The starting design is an 87-residue, three-helix minibinder modelled against the flagellar transcriptional regulator FlhD from Pseudomonadota.

FlhD sequence: MIDIISLNRQFLIMAREAASSKSGELVTGLSRQVLEKLATLSVDQIDVIAKQSGVSLFRLRLTEAEVDRLLNLDGARRQSYLLNVLSVEDR

Starting binder: GEEEIERAVAAHIRATGIDFSPKLIEAVRNYYRSGREYFIAAAEAAENGDLKKKAEKSREFYEAFKEFLRIGDEFLEEREKEKEKSS

The two are predicted to dock like this:
Amino acid sequence: MIDIISLNRQFLIMAREAASSKSGELVTGLSRQVLEKLATLSVDQIDVIAKQSGVSLFRLRLTEAEVDRLLNLDGARRQSYLLNVLSVEDR
Amino acid sequence: GEEEIERAVAAHIRATGIDFSPKLIEAVRNYYRSGREYFIAAAEAAENGDLKKKAEKSREFYEAFKEFLRIGDEFLEEREKEKEKSS
């Protein structure tokens, strides 16, 4: 069984780190507003959120069509496509 | 198929003006690889209690994430410099 609390904690800690980076929105898929809010939280507050959620706090950033396209790419082309798709702000 | 995908990628690059460096693409690859290894280690720990491997893979995943941010920041900074020279 996957430990969703640990996964949520890992995600939140990483997203908090991204708040100080220009590429944070691209890398995480979170808005600057959300990243800035996460940056105000302590590790203890992040633990509370991770433990209380009971569900995944992260989701797939890709549409069904984009997943289909990724399945037909390999190596560097796959990663390049992913970056190009995720760089569009109104996703 | 594959031709359709290549056209979509090319069109996206033309529309955005973003052509990602090989360095950034490699950082993405390393990030996904380490993330996959962490998810596998987390699942194994739930079955066999190997918290040491889970912790090691979590650290590696986090380091790959920070490297992705660092290289991403470098890439965006270079784009801004190129824009300023063009204006």

The binder's third helix lies along FlhD from Asp3 to Thr28, while its first helix and part of its second meet FlhD between Arg69 and Asn84. All structures and outcomes here come from computation, not from experiment. Each mutant is made from and compared with the reference, the best design so far. Below, residues belong to the binder unless marked as FlhD's.

What does Phe20Trp + Val28Leu + Asp73Ile do? Phe20 and Val28 both touch FlhD Leu83, and Asp73 hydrogen-bonds to FlhD Lys22 and Ser23. The mutant is predicted to weaken binding. It cannot be placed reliably; losing Asp73's hydrogen bonds may contribute, but the three effects are not separated.

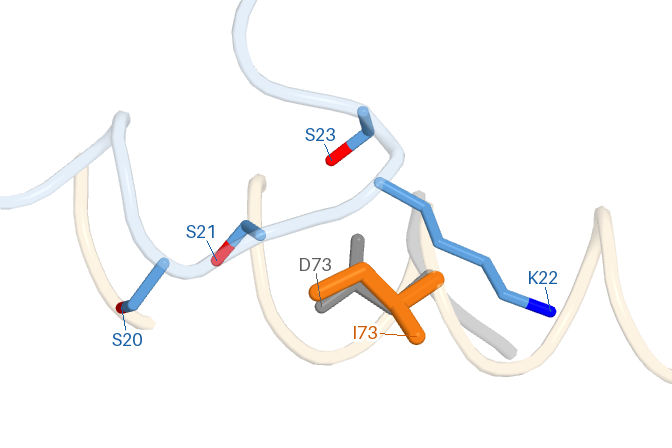
Asp73Ile overlaid on the reference pose near FlhD Ser21, Lys22 and Ser23, with the old side chain gray, the new one orange and target residues blue. Dashes in these pictures mark polar contacts in a single prediction; the text goes by what most predictions agree on, which may be fewer bonds.

How does His12Leu + Phe61Lys + Phe65Ile fare? His12 hydrogen-bonds to the backbone of FlhD Asn84, and both phenylalanines rest against FlhD Met14. Together the mutations are expected to reduce affinity. No dependable pose emerges, though removing two rings and putting a charge beside methionine could spoil nonpolar packing.

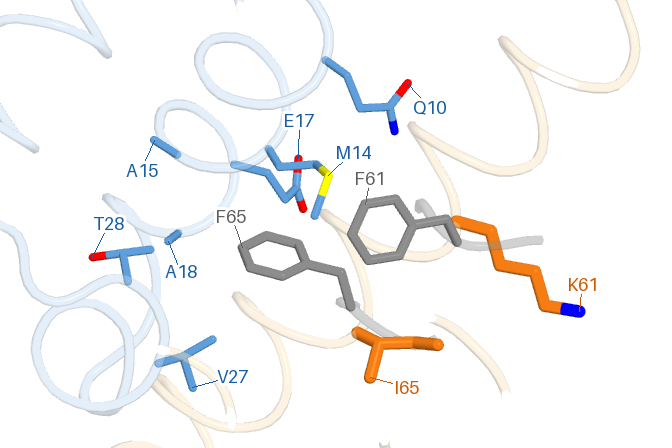
Phe61Lys and Phe65Ile overlaid on the reference pose near FlhD Gln10, Met14 and Val27.

What about Leu69Phe, in the third helix? Leu69 sits among FlhD Glu17, Ala18, Ser21 and Val27. Phenylalanine is predicted to diminish binding. Its contacts are uncertain, but the ring may be too bulky for this space.

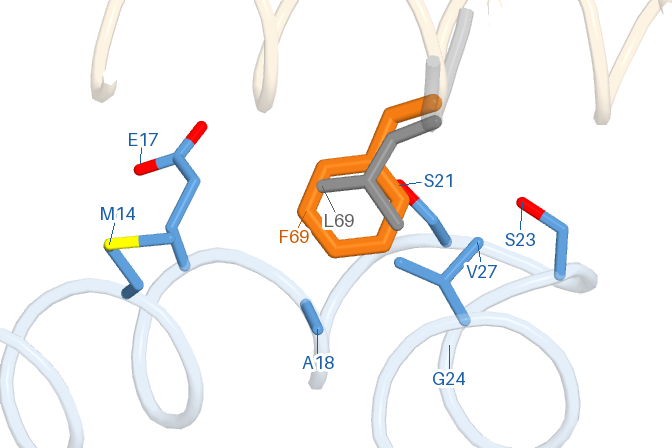
Leu69Phe overlaid on the reference pose near FlhD Glu17, Ala18, Ser21 and Val27.

What follows from Phe68Tyr, one position earlier? Phe68 touches FlhD Val27 and Leu83. Predicted binding is essentially unchanged, and the starting design remains the reference. Tyrosine keeps the contact with FlhD Val27 as the binder shifts, and gains at FlhD Phe11 and Leu26 may offset contacts lost by the first helix.

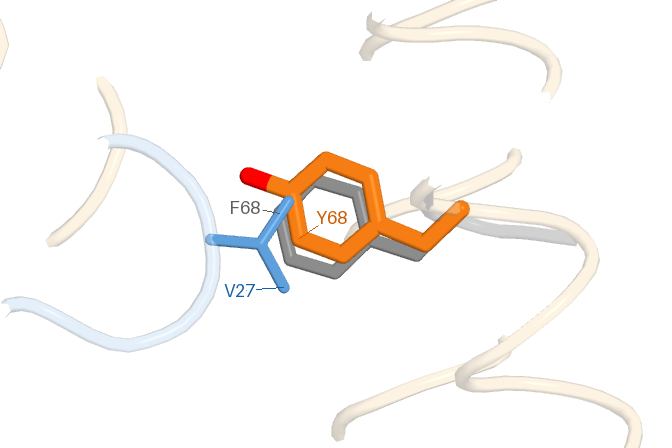
Phe68Tyr beside FlhD Val27, with the reference overlaid on the new pose.

How does Phe65Ile behave alone? From the third helix, Phe65 covers FlhD Met14, Ala18, Val27 and Thr28. The mutation is predicted to weaken binding. The pose is unresolved; a shorter, branched side chain probably cannot span this largely nonpolar patch.

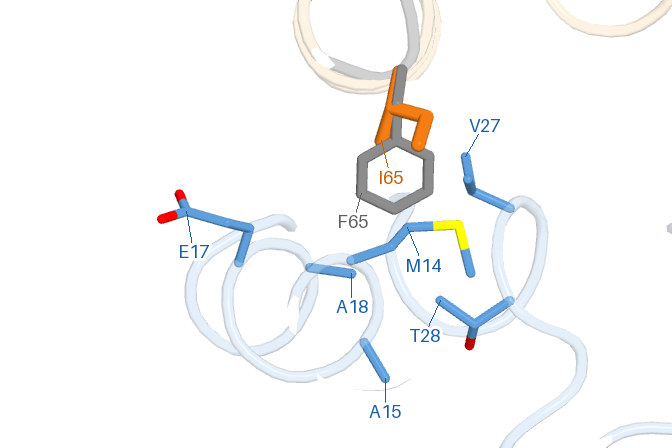
Phe65Ile with FlhD Met14, Ala18, Val27 and Thr28.

And Phe20Trp alone? Phe20, in the loop after the first helix, lies against FlhD Leu83 and Asn84. This mutation is predicted to strengthen binding greatly, and the mutant becomes the reference. The binder shifts, giving up first-helix contacts with FlhD Asn72, Arg77 and Tyr81. Trp20 and Leu24 now meet FlhD Leu26, while His12 hydrogen-bonds to the backbone of FlhD Leu26 and Val27. The larger ring seems to favor an arrangement built around that target leucine.

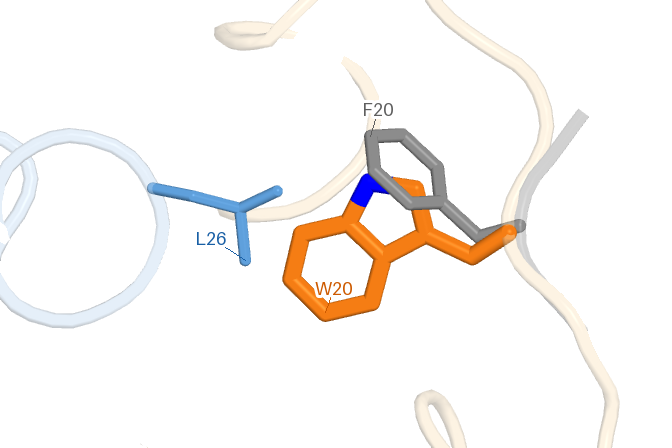
Phe20Trp beside FlhD Leu26, with the earlier binder overlaid on the new pose.

What does Phe68Leu do? In the new pose, Phe68 touches FlhD Leu26 and Val27. Leucine is expected to reduce affinity sharply. No trustworthy placement is found, and leucine may lack the shape to meet both residues.

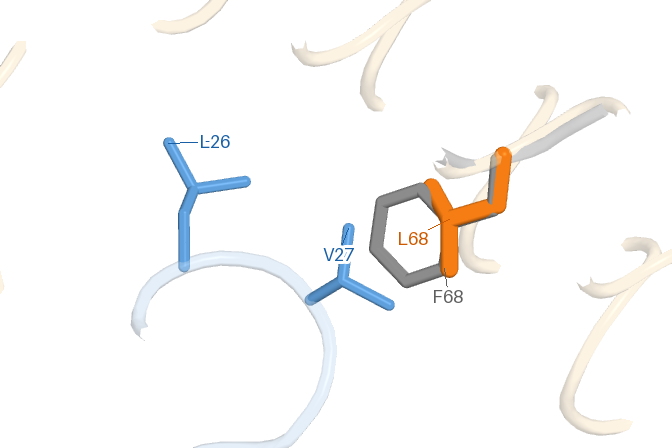
Phe68Leu overlaid on the reference pose at FlhD Leu26 and Val27.

What if the ring against those two residues grows, with Phe68Trp? This is predicted to weaken binding severely. The pose is again uncertain, suggesting that an oily side chain is not enough here and that fit matters.

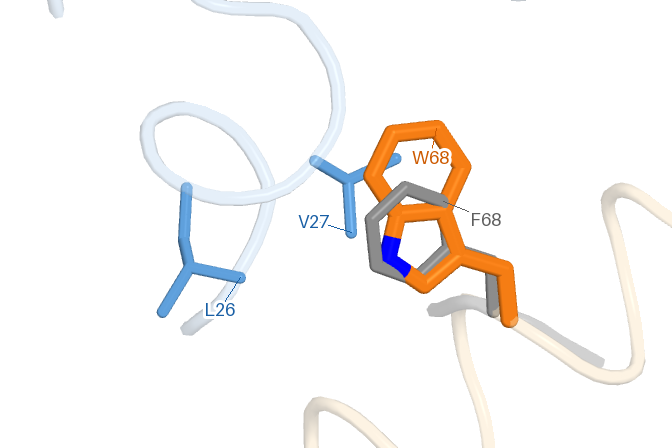
Phe68Trp overlaid on the reference pose at FlhD Leu26 and Val27.

How does Ile18Val + Glu47Met + Glu77Arg compare? The original residues only graze FlhD Leu26, Met1 and Lys22, respectively. The combination is predicted to diminish binding greatly. Val18 still brushes FlhD Leu26 from the loop, Met47 and Arg77 find no lasting partner, and Phe68 and Leu76 lose hold of FlhD Leu26. That loss, or a positive charge near FlhD Lys22, might contribute, but no single mutation can be blamed.

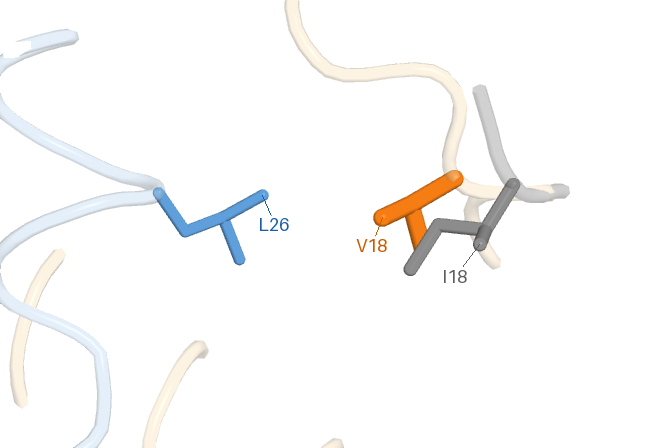
Ile18Val beside FlhD Leu26, with the reference overlaid on the new pose.

What happens when Phe68Asp replaces the ring on FlhD Leu26 and Val27 with an acid? It is expected to reduce affinity. Asp68 retains only FlhD Val27, and Leu24 also leaves FlhD Leu26. A charge probably suits this nonpolar surface poorly, yet the contacts do not explain why it costs less than leucine or tryptophan.

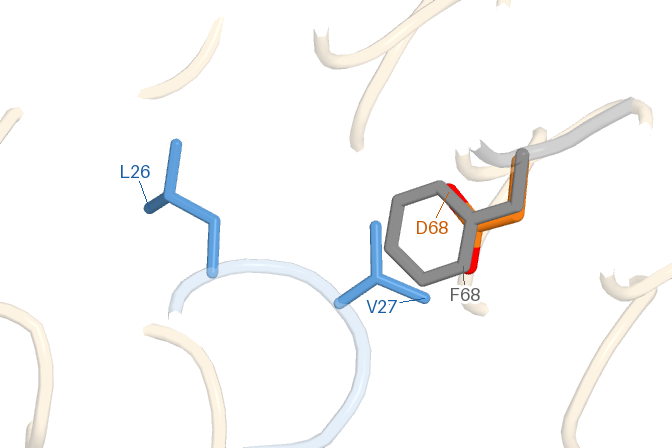
Phe68Asp with FlhD Leu26 and Val27.

What comes of Phe65Ser? Phe65 still spans FlhD Met14, Ala18, Val27 and Thr28. Serine is predicted to weaken binding greatly. It reaches only FlhD Met14, so this small polar side chain presumably leaves most of the patch uncovered.

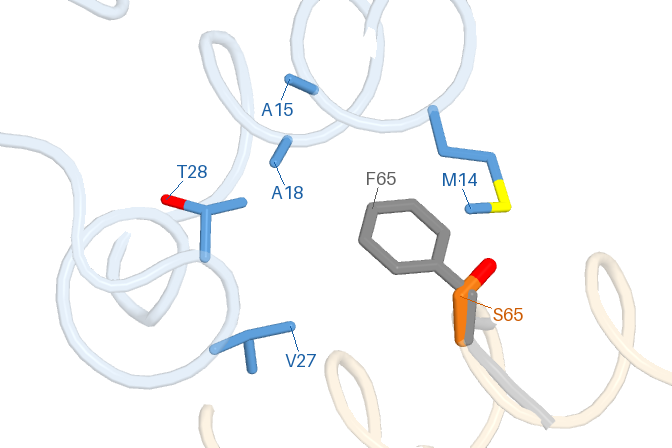
Phe65Ser with FlhD Met14, Ala18, Val27 and Thr28.

How does Tyr62Val fare? Tyr62, in the third helix, leans on FlhD Met14 and Glu17 and hydrogen-bonds to the latter. The change is predicted to diminish binding. Valine keeps only FlhD Met14, probably because it has neither the reach nor the hydroxyl to engage the glutamate.

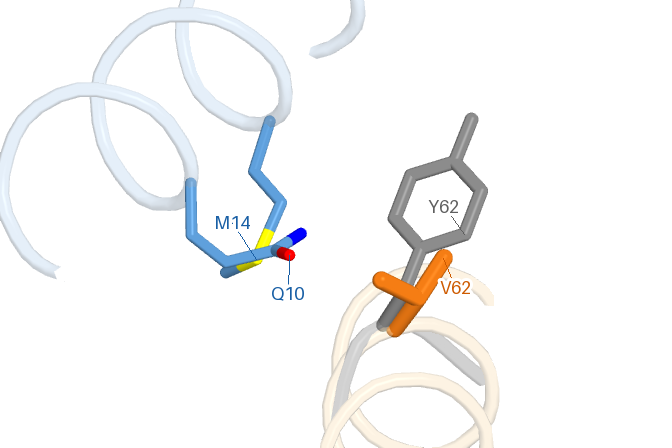
Tyr62Val near FlhD Gln10 and Met14, with the reference overlaid on the new pose.

What about Phe61Asp, next door? Phe61 contacts FlhD Gln10, Met14 and Phe58. Aspartate is expected to reduce affinity substantially. It hydrogen-bonds to FlhD Gln10 and still touches FlhD Met14, but the binder shifts, and positions 31, 32 and 61 all lose FlhD Phe58. A polar bond apparently cannot replace this aromatic cluster.

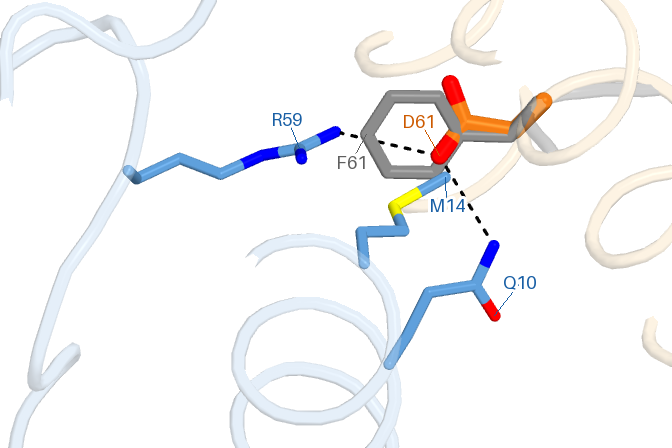
Phe61Asp near FlhD Gln10, Met14 and Arg59, with the reference overlaid on the new pose.

What does Glu4Met + Phe65Gln + Phe68Ile do? Glu4 has no stable target partner, while both phenylalanines meet FlhD Val27 and nearby residues. The mutant is predicted to weaken binding severely. Its placement is uncertain; losing the rings is a plausible cause, given the single mutants at those positions.

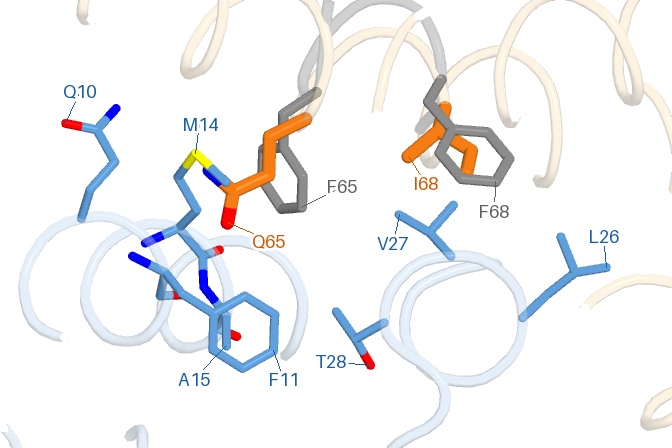
Phe65Gln and Phe68Ile overlaid on the reference pose near FlhD Met14, Leu26 and Val27.

What is the effect of removing a hydroxyl with Tyr31Phe? Tyr31, in the second helix, rests on FlhD Phe58. The mutation is predicted to diminish binding. Phe31 keeps that contact and adds FlhD Met14, while Phe68 loses FlhD Leu26. The local contacts offer no clear explanation.

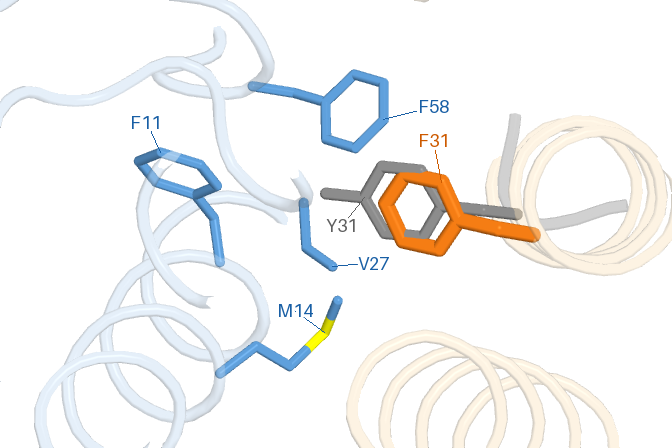
Tyr31Phe with FlhD Phe11, Met14, Val27 and Phe58.

How does His12Tyr compare? His12 hydrogen-bonds from the first helix to the backbone of FlhD Leu26 and Val27. Tyrosine is expected to reduce affinity. It keeps those bonds and also engages FlhD Gly29, but Leu24, Phe68 and Phe75 all lose FlhD Leu26. The longer side chain may gain its bond at the expense of surrounding packing.

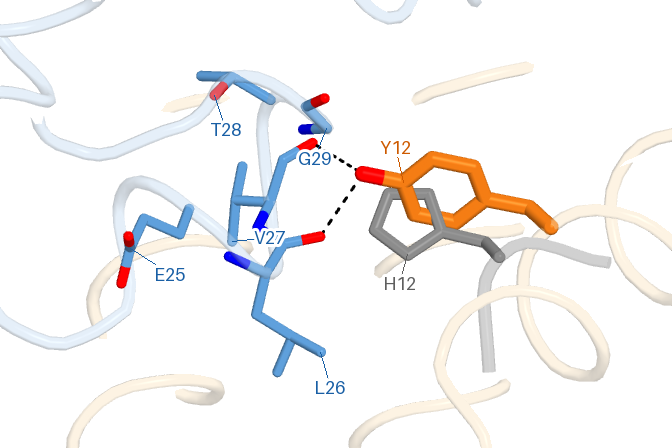
His12Tyr with FlhD Glu25 through Gly29.

What follows from Ala46Lys? Ala46, in the second helix, scarcely reaches FlhD Met1 and Asp3. Lysine is predicted to boost binding, and this mutant becomes the reference. Lys46 lies against both residues, and Ala42 also meets FlhD Asp3. Extra reach and a positive charge near an acid probably help, although no salt bridge from Lys46 is seen.

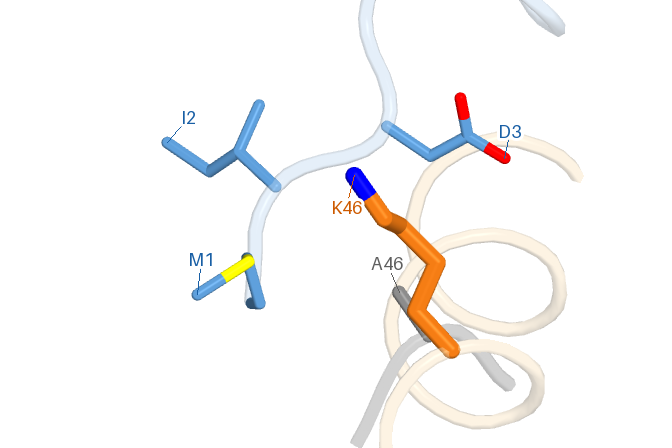
Ala46Lys with FlhD Met1, Ile2 and Asp3.

What does Phe65Ser do with Lys46 present? Here Phe65 touches FlhD Met14, Val27 and Thr28. Serine is again predicted to weaken binding greatly. It only brushes FlhD Met14, and Lys46 and Glu47 lose FlhD Met1, suggesting that the ring also steadies distant parts of the interface.

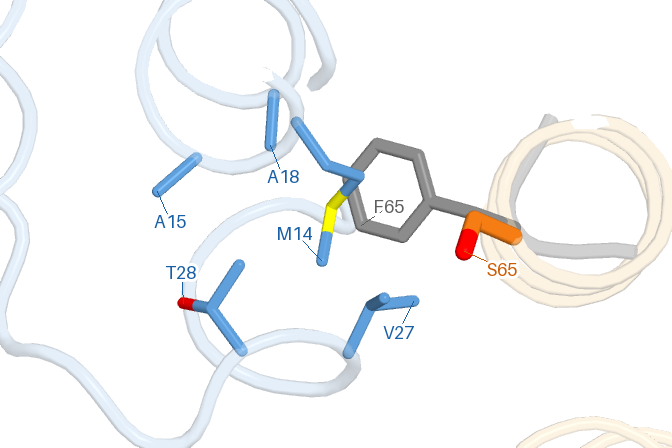
Phe65Ser with FlhD Met14, Ala18, Val27 and Thr28.

How does Ile25Thr + Phe61Trp + Glu63Arg fare? Ile25 and Glu63 have no persistent target contacts, while Phe61 meets FlhD Gln10, Met14 and Phe58. The mutant is expected to enhance affinity and becomes the reference. Trp61 keeps those partners and adds FlhD Leu7, although Glu47 loses FlhD Met1 and Phe65 loses FlhD Thr28. Thr25 and Arg63 remain unengaged, so the broader ring is a plausible cause, but it is not tested alone.

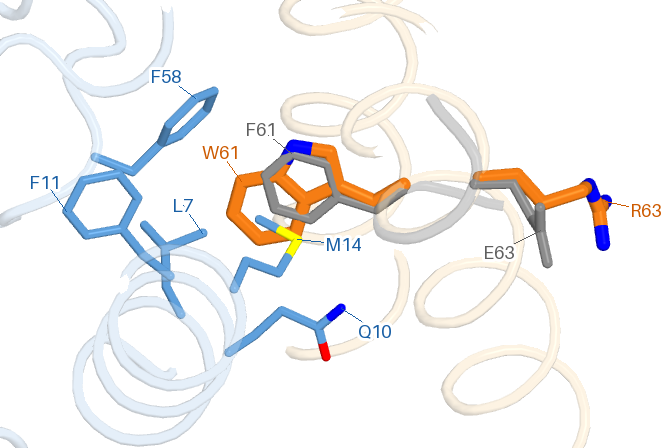
Phe61Trp and Glu63Arg with FlhD Leu7, Gln10, Met14 and Phe58, the earlier binder overlaid on the new pose.

The best design overall carries Phe20Trp + Ile25Thr + Ala46Lys + Phe61Trp + Glu63Arg. Together these are predicted to strengthen binding greatly over the start, and the interface is modelled with confidence.

Final binder: GEEEIERAVAAHIRATGIDWSPKLTEAVRNYYRSGREYFIAAAEAKENGDLKKKAEKSREWYRAFKEFLRIGDEFLEEREKEKEKSS

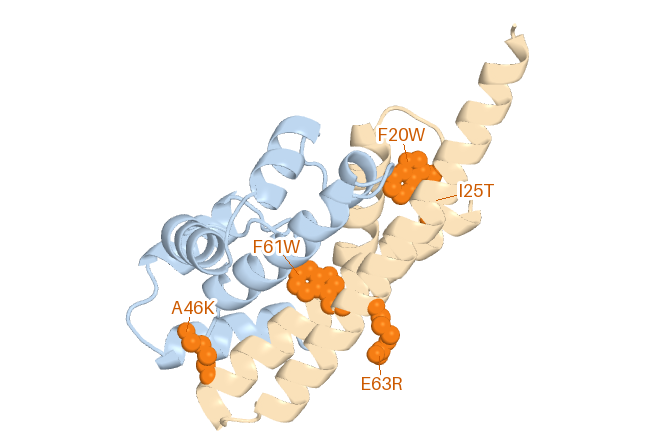
The final complex, with FlhD pale blue, the binder pale orange and side chains that differ from the start as orange spheres.

The predictions favor a binder that covers two neighboring nonpolar areas of FlhD. Around FlhD Leu26 and Val27, they favor tryptophan at binder position 20 and phenylalanine at 68, supported by leucines at 24, 69 and 76, with His12 bonding to the target backbone. Around FlhD Met14 and Phe58, they favor aromatic rings: phenylalanine at 65, tryptophan or phenylalanine at 61, and tyrosine at 31 and 62, the last also bonding to FlhD Glu17. The edges take polar side chains, with Lys46 and Lys54 near FlhD Asp3, and Asp73 and Glu80 at the loop bearing FlhD Lys22 and Ser23.

The changes to avoid, by these predictions, are small or polar replacements for the rings at 61 and 65, valine at 62, phenylalanine at 31 or 69, and leucine, tryptophan or aspartate at 68. Added contacts are a poor trade when they loosen the packing around FlhD Leu26.